# Reading a nanobody's interface with a DinB-like protein

The target, a DinB-like domain-containing protein from Lewinellaceae: MTQFDILLATRKNLIKICKDLTDEQLNRIPPGFNNNIIWNLGHVIATMEGLTYGLSGLPSPSGKEFIQRYRKGTKPEVSVGKEEIEEIFSSLITSVRRLREDWDGLDFSNFREYPTSYGITLRDVEDALTFNSVHEAMHLGTVIALNKLV

The starting nanobody: EVQLVESGGGVVQPGGSLRLSCAASGFAFDMTDMYWYRQAAGIERELIASISDGGKTDYVDSVKGRFTISRDNSENTMYLQMNSLRAEDTGLYYCTAGGFITDRPPRKEDFPYWGQGTLVTVSS

Structure prediction before any mutation:
Amino acid sequence: MTQFDILLATRKNLIKICKDLTDEQLNRIPPGFNNNIIWNLGHVIATMEGLTYGLSGLPSPSGKEFIQRYRKGTKPEVSVGKEEIEEIFSSLITSVRRLREDWDGLDFSNFREYPTSYGITLRDVEDALTFNSVHEAMHLGTVIALNKLV
Amino acid sequence: EVQLVESGGGVVQPGGSLRLSCAASGFAFDMTDMYWYRQAAGIERELIASISDGGKTDYVDSVKGRFTISRDNSENTMYLQMNSLRAEDTGLYYCTAGGFITDRPPRKEDFPYWGQGTLVTVSS
């Protein structure tokens, strides 16, 4: 599916931009921003799983604690340590690959509709996957901007 | 099918109270941010209060301290407790729903679904 190819490409570009940044740079909140690079990396993982698994009533592979740390409406409260940074970088790729495997193996048909303030409603998991590409592109743009300031 | 139904409007004296309800169905209410808008005669709808899926609230200055937004996810219902009502609170009250996409404030054009509204009249 092209949606998975695009999503994986977005994740690889996020890694390429961020792989040589220090832990301090990843945690830095520049003036005018309410979050940092590492939060954006966690957030794309958490949101993808929320829009697909969460709206379908399936458990998120990253687990409830991870989702709660990076979901919509959160922000960095404390510096993220090296172990969690490494986990997030690994999960950027593995979370997409896991969803691709689960797409054929799990039942997403219990999907609950999700109205968005973007002007559309997500009616099934295919809509959610397609919309997630838009959402992650917006966060890729944010990471590009943050990278210029850290 | 997404449905939003407002209720609880009516006629009250200045200084009075009303409690509005927004009954929701057909979508993931517990994962969705909810909003109250107000439309006075001759004016566009304006945002007055919001509540996130996690319960974080926000209010415009004209209603802070007087209005309280809340939600009950087990009943798929959002509420607006309106106290110390004033003549300028008269209008048609709407609820709407939608998750945030960006950091920008939501605008009425950003929402795909609206209730039909409930009328609040504050007069002596």

The site centres on the target's strands and loops from Arg112 to Arg123, together with Arg71, Lys72 and helical residues such as Leu55, Phe131 and His135. Numbering is sequential along each chain, with no antibody scheme.

Every structure and binding effect described here is a computational prediction, not a measurement. Each variant is made from, and compared with, the best design so far, called the parent sequence.

## The target's basic loops

Q: Evaluate the effect of Asp30→Ser on affinity for the target.

A: Predicted affinity decreases sharply. Asp30, in CDR1, forms a salt bridge with target Arg112, which neutral serine cannot do. The variant has no reliable pose, suggesting that this charge pair helps anchor the loop.

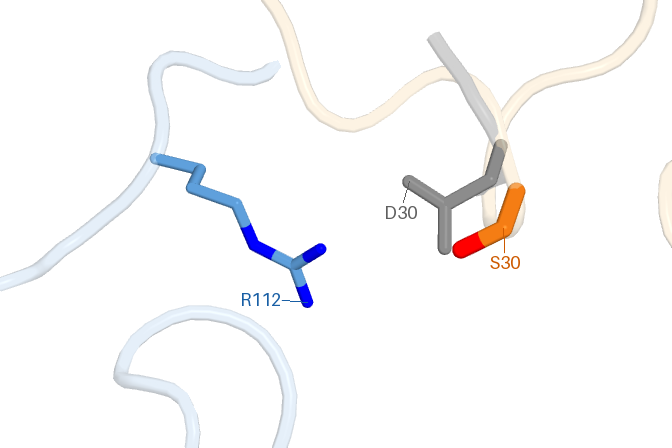
Asp30→Ser beside target Arg112, with the old side chain gray, the new one orange and the target blue. Dashes in these pictures mark polar contacts in a single prediction; the discussion ignores those that don't recur across predictions.

Q: True or false: Ala28→Trp would boost affinity.

A: False; predicted affinity goes far down. CDR1's Ala28 rests against target Arg112 and shares a backbone hydrogen bond with Glu113. Tryptophan is probably too bulky for so close an approach, and the variant cannot be placed with confidence.

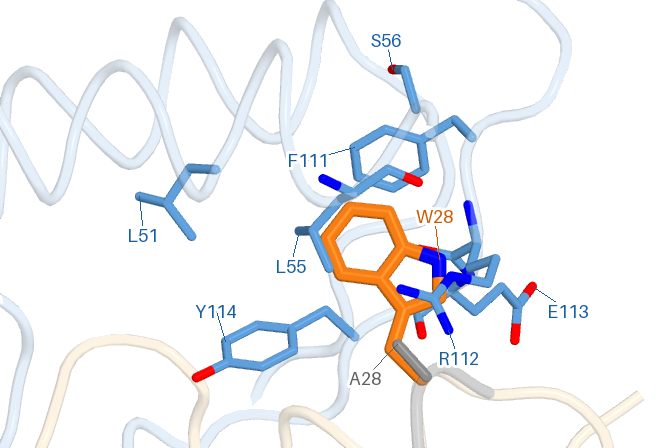
Ala28→Trp laid onto the parent's pose, near target Leu55, Arg112, Glu113 and Tyr114.

Q: Determine whether binding rises after Asp53→Ser.

A: No, it is predicted to fall. Asp53, in CDR2, forms salt bridges with target Arg71 and Lys72. The variant's pose is uncertain, but losing a negative charge beside this basic pair is the likely cost.

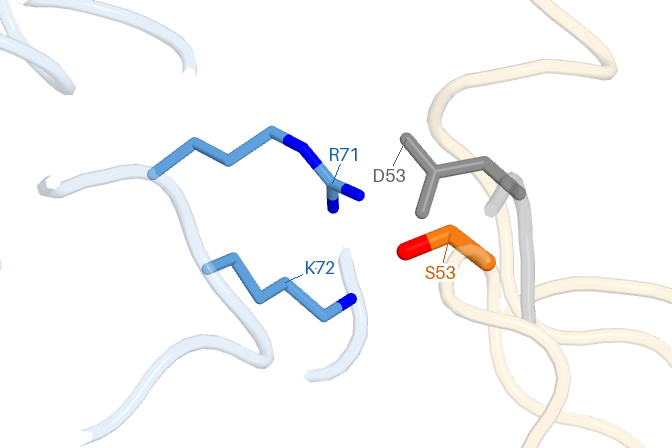
Asp53→Ser beside target Arg71 and Lys72.

## The CDR loops across the site

Q: I'm worried Gly26→Asn/Phe100→Ser might wreck binding. Should I be?

A: No, the pair is predicted to enhance it, and this variant becomes the parent sequence. Before and after, position 26 in CDR1 only grazes target Glu113, and position 100 in CDR3 only grazes target Lys72 and Ser117. The contacts do not explain the gain, and neither mutation can be credited alone.

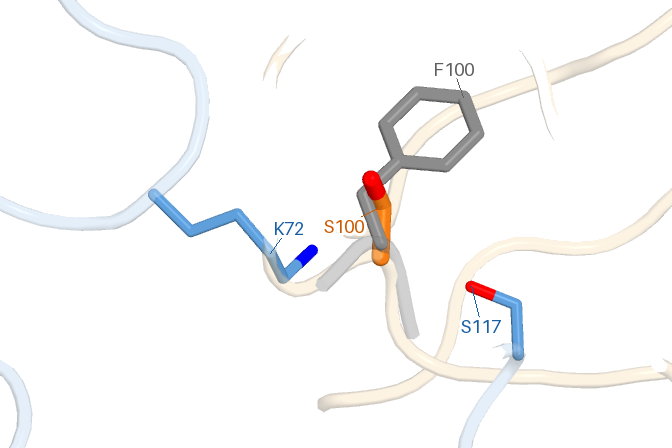
Phe100→Ser near target Lys72 and Ser117.

Q: If the Ile101→Leu variant were made, would it lose grip on the target?

A: No, its modelled grip stays about the same, and the parent keeps isoleucine. CDR3's Ile101 lies against target Tyr118, Phe131 and Met138. Leucine retains Phe131 and adds a backbone hydrogen bond to target His135, while binder Gly99 loses one to target Ser117. These changes seem to cancel.

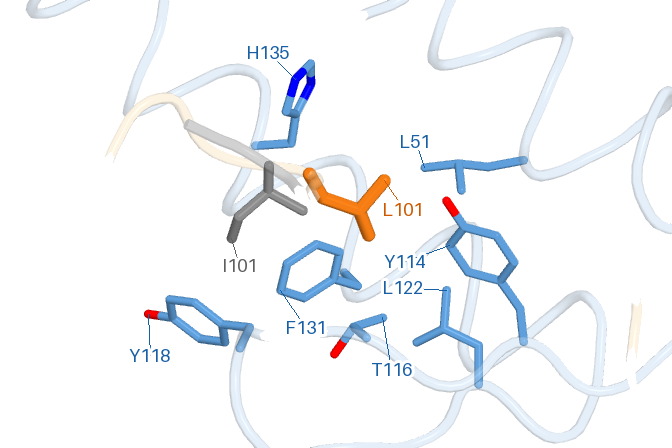
Ile101→Leu among target Tyr114, Tyr118, Phe131 and His135.

Q: Evaluate the effect of Ala28→Gln on affinity.

A: Computed affinity decreases greatly, and no dependable pose emerges. Glutamine is slimmer and more polar than tryptophan, yet it too seems to need more room than alanine has beside target Arg112 and Glu113.

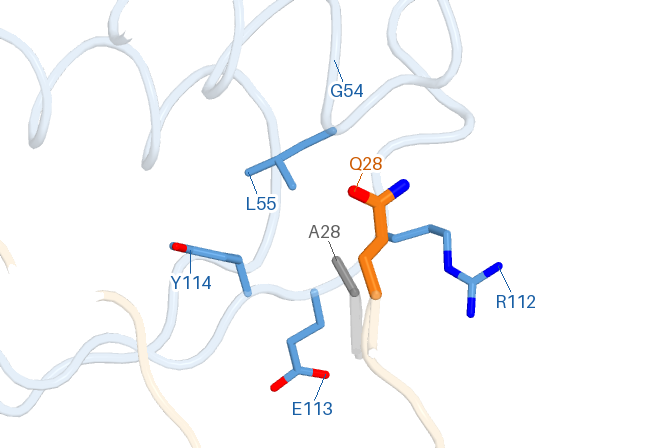
Ala28→Gln near target Leu55, Arg112 and Glu113.

Q: True or false: Phe27→Tyr/Asp30→Asn would boost affinity.

A: False; predicted affinity drops steeply, leaving the pose unresolved. Tyrosine adds a hydroxyl to a CDR1 ring that sits against target Glu113 and Pro115, while asparagine removes the charge facing target Arg112. The earlier Asp30→Ser result makes charge loss a plausible cause, but tyrosine's share is unknown.

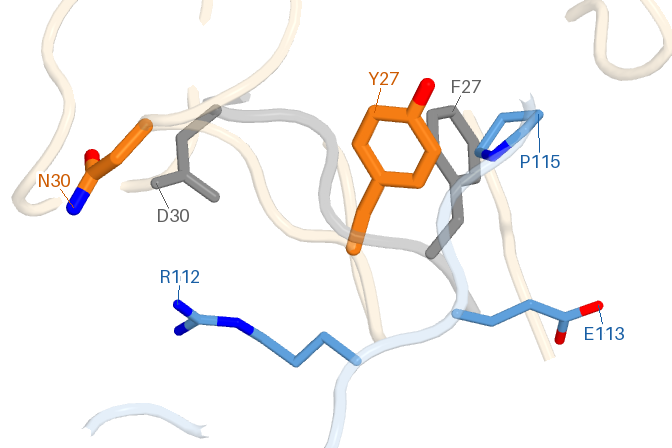
Phe27→Tyr/Asp30→Asn beside target Arg112, Glu113 and Pro115.

Q: Determine whether binding rises after Ser100→Arg/Phe111→Tyr.

A: No, modelled binding falls. In CDR3, Arg100 merely brushes target Ser117, and Tyr111 loses the steady contact that phenylalanine makes with that serine. Binder Tyr113 gains a hydrogen bond to target Thr121, apparently too little to compensate. Either mutation could be responsible.

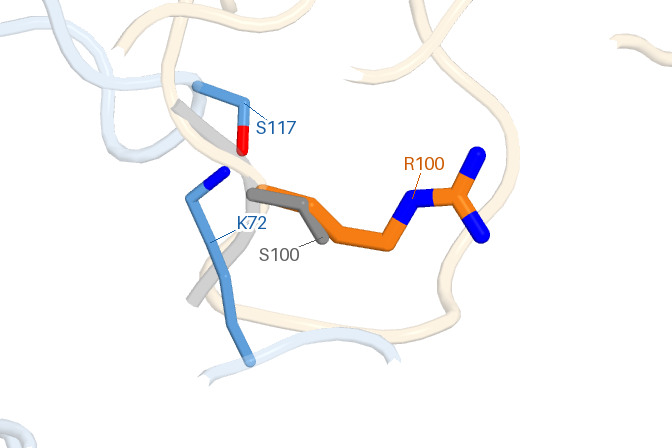
Ser100→Arg near target Lys72 and Ser117.

Q: Should I worry that Gly54→Asp/Ala97→Met might spoil binding?

A: Yes, binding is predicted to worsen. Both positions gain contact: Asp54 in CDR2 forms a salt bridge with target Arg71, and Met97 in CDR3 presses on target Pro115. Elsewhere, however, binder Met31 and Asp110 lose backbone hydrogen bonds to target Tyr114 and Gly119, respectively, and binder Phe111 comes away from target Ser117. The local gains may cost the wider fit.

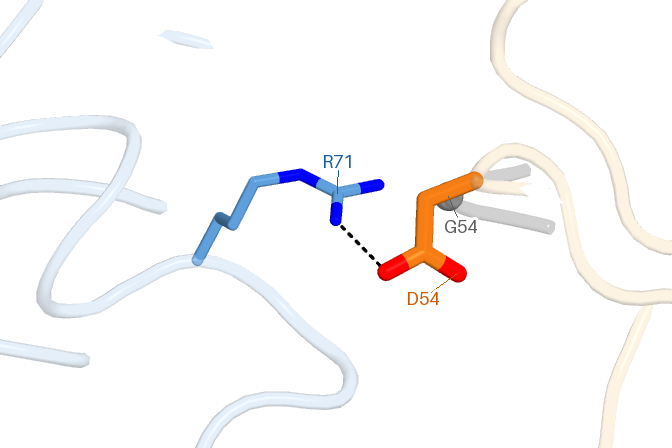
Gly54→Asp beside target Arg71.

Q: If the Ala28→Glu variant were made, would it lose grip?

A: Yes, its predicted grip would loosen greatly, with no trustworthy pose. An acid might seem a natural partner for target Arg112, which alanine touches. But aromatic, neutral polar and acidic replacements all fare badly, pointing to size as the constraint.

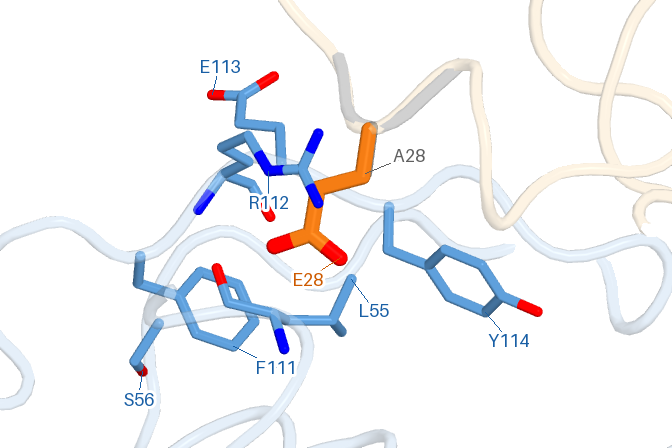
Ala28→Glu laid onto the parent's pose, near target Leu55, Arg112 and Glu113.

## The helical face and its neighbouring strands

Q: Evaluate the effect of Ile101→Phe on affinity.

A: Predicted affinity increases, and Phe101 joins the parent sequence. The ring keeps contact with target Phe131 and trades Tyr118 and Met138 for Tyr114, Thr116 and His135. A broad, flat side chain probably fills this largely aromatic patch better than isoleucine or leucine.

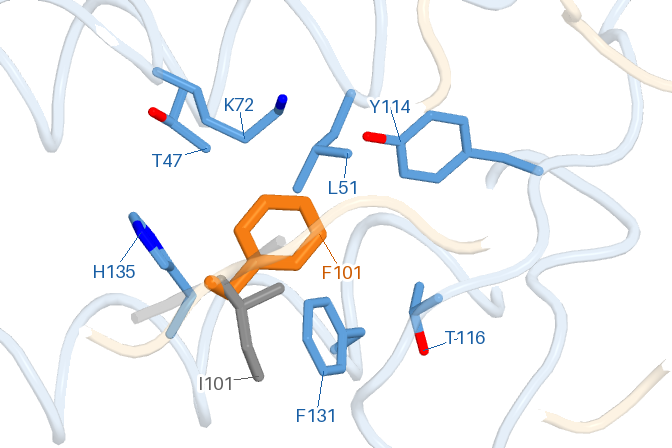
Ile101→Phe among target Tyr114, Thr116, Phe131 and His135.

Q: True or false: Gly99→Met would boost affinity.

A: False; computed affinity goes far down. This CDR3 position keeps its backbone hydrogen bonds to target Pro115 and Ser117, and methionine adds contact with Lys72 and Tyr114. Yet binder Thr32 loses its contact with Pro115, as does Phe101 with Tyr114. The new side chain may crowd out its neighbours.

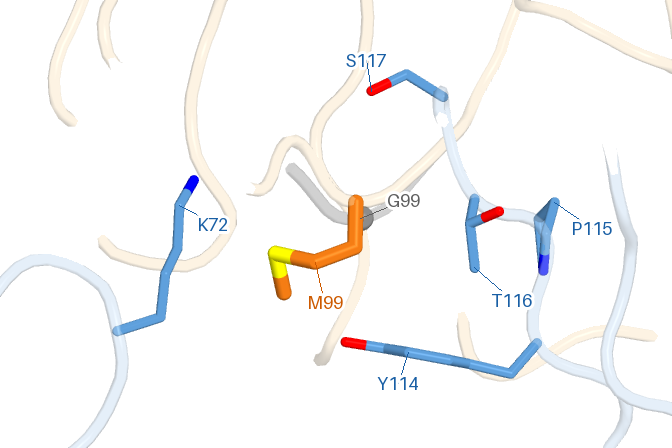
Gly99→Met near target Lys72, Tyr114, Pro115 and Ser117.

Q: Determine whether binding rises after Tyr35→Lys.

A: No, predicted binding falls sharply. CDR1's Tyr35 only skims target Ser117, and lysine makes no lasting contact. Binder Met31 and Phe101 shift their packing, while Gly99 loses its backbone pairing with target Pro115 and Ser117. The tyrosine may therefore serve to hold CDR3 in position.

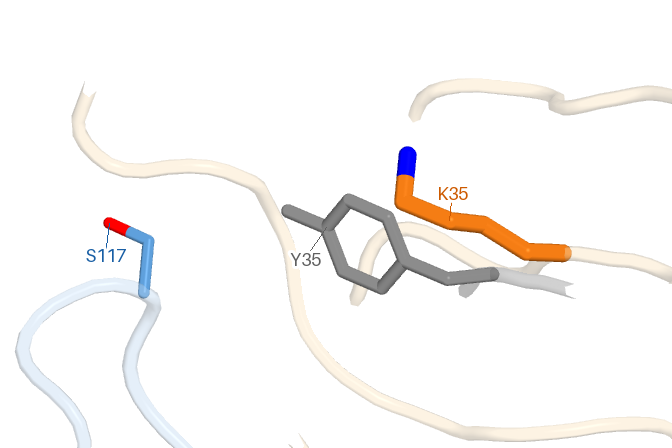
Tyr35→Lys near target Ser117.

Q: I'm worried Met31→Lys might wreck binding. Should I be?

A: No, it is expected to enhance it, and Lys31 enters the parent sequence. In CDR1, methionine touches target Gly50, Gly54 and Leu55. Lysine leaves the glycines, keeps Leu55 and the backbone hydrogen bond to target Tyr114, and now also lies against that tyrosine. Its long hydrocarbon stem plausibly supplies the packing while its charged tip stays hydrated.

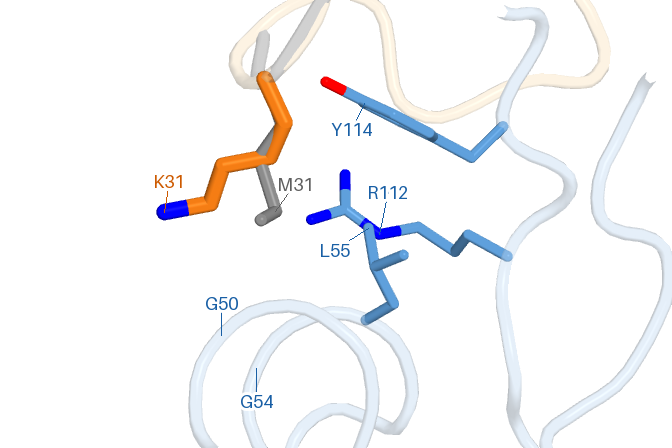
Met31→Lys among target Gly50, Gly54, Leu55 and Tyr114.

Q: If the Gly98→Asp/Tyr113→Asp variant were made, would it lose grip?

A: Yes, its modelled grip would loosen drastically, and its placement is uncertain. In CDR3, Gly98 lightly touches target Pro115, Thr116 and Ser117, while Tyr113 rests on target Thr121 and hydrogen-bonds to Arg123. Crowding a charge against the strand, removing the ring, or both could explain the loss.

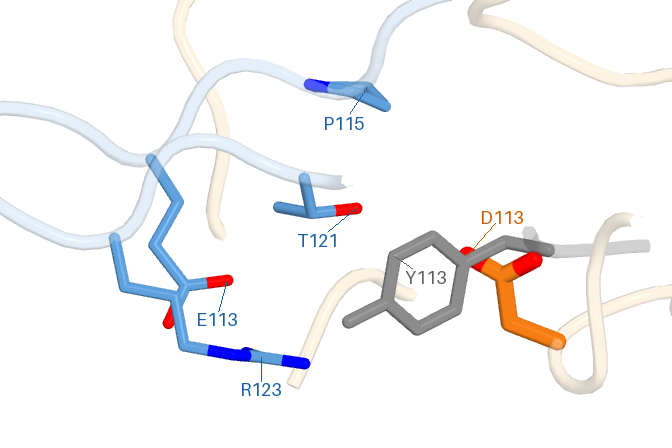
Tyr113→Asp laid onto the parent's pose, near target Pro115, Thr121 and Arg123.

Q: Evaluate the effect of Thr32→Asn/Ser100→Phe on affinity.

A: Predicted affinity decreases greatly, with no convincing pose. CDR1's Thr32 sits against target Pro115, and asparagine lacks the methyl group that may suit that nonpolar ring. Phenylalanine returns bulk to a position that hardly meets target Lys72 and Ser117. The two effects cannot be separated.

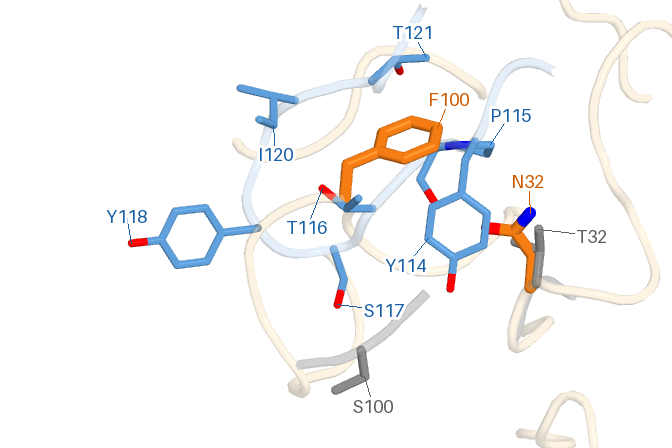
Thr32→Asn/Ser100→Phe laid onto the parent's pose, near target Tyr114, Pro115 and Ser117.

## The whole interface

The best design carries Gly26→Asn/Met31→Lys/Phe100→Ser/Ile101→Phe. Its interface is modelled with confidence, and it is predicted to bind far better than the start.

Its sequence: EVQLVESGGGVVQPGGSLRLSCAASNFAFDKTDMYWYRQAAGIERELIASISDGGKTDYVDSVKGRFTISRDNSENTMYLQMNSLRAEDTGLYYCTAGGSFTDRPPRKEDFPYWGQGTLVTVSS

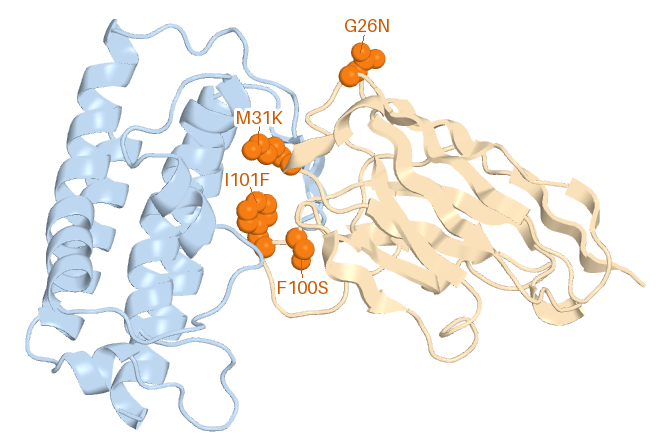
The final complex, with the target pale blue, the binder pale orange and the side chains that differ from the start as orange spheres.

The predictions favor a binder that meets the target's basic loops with acids: Asp30 for target Arg112, Asp33 for Lys72, and Asp53 for Arg71 and Lys72. They also favor backbone pairing, through binder Ala28 with target Glu113, Gly99 with Pro115 and Ser117, and Asp110 with Gly119.

For packing, they prefer phenylalanine at binder position 101 and lysine at 31. Binder Phe27 and Thr32 cover target Pro115, while binder Phe111 and Tyr113 meet target Ser117 and Thr121. Asn26 and Ser100 are supported only as a pair.

The predictions argue against enlarging Ala28 or Gly99, neutralizing Asp30 or Asp53, or putting lysine in place of Tyr35. On this target, a new contact appears to help only if the surrounding fit survives.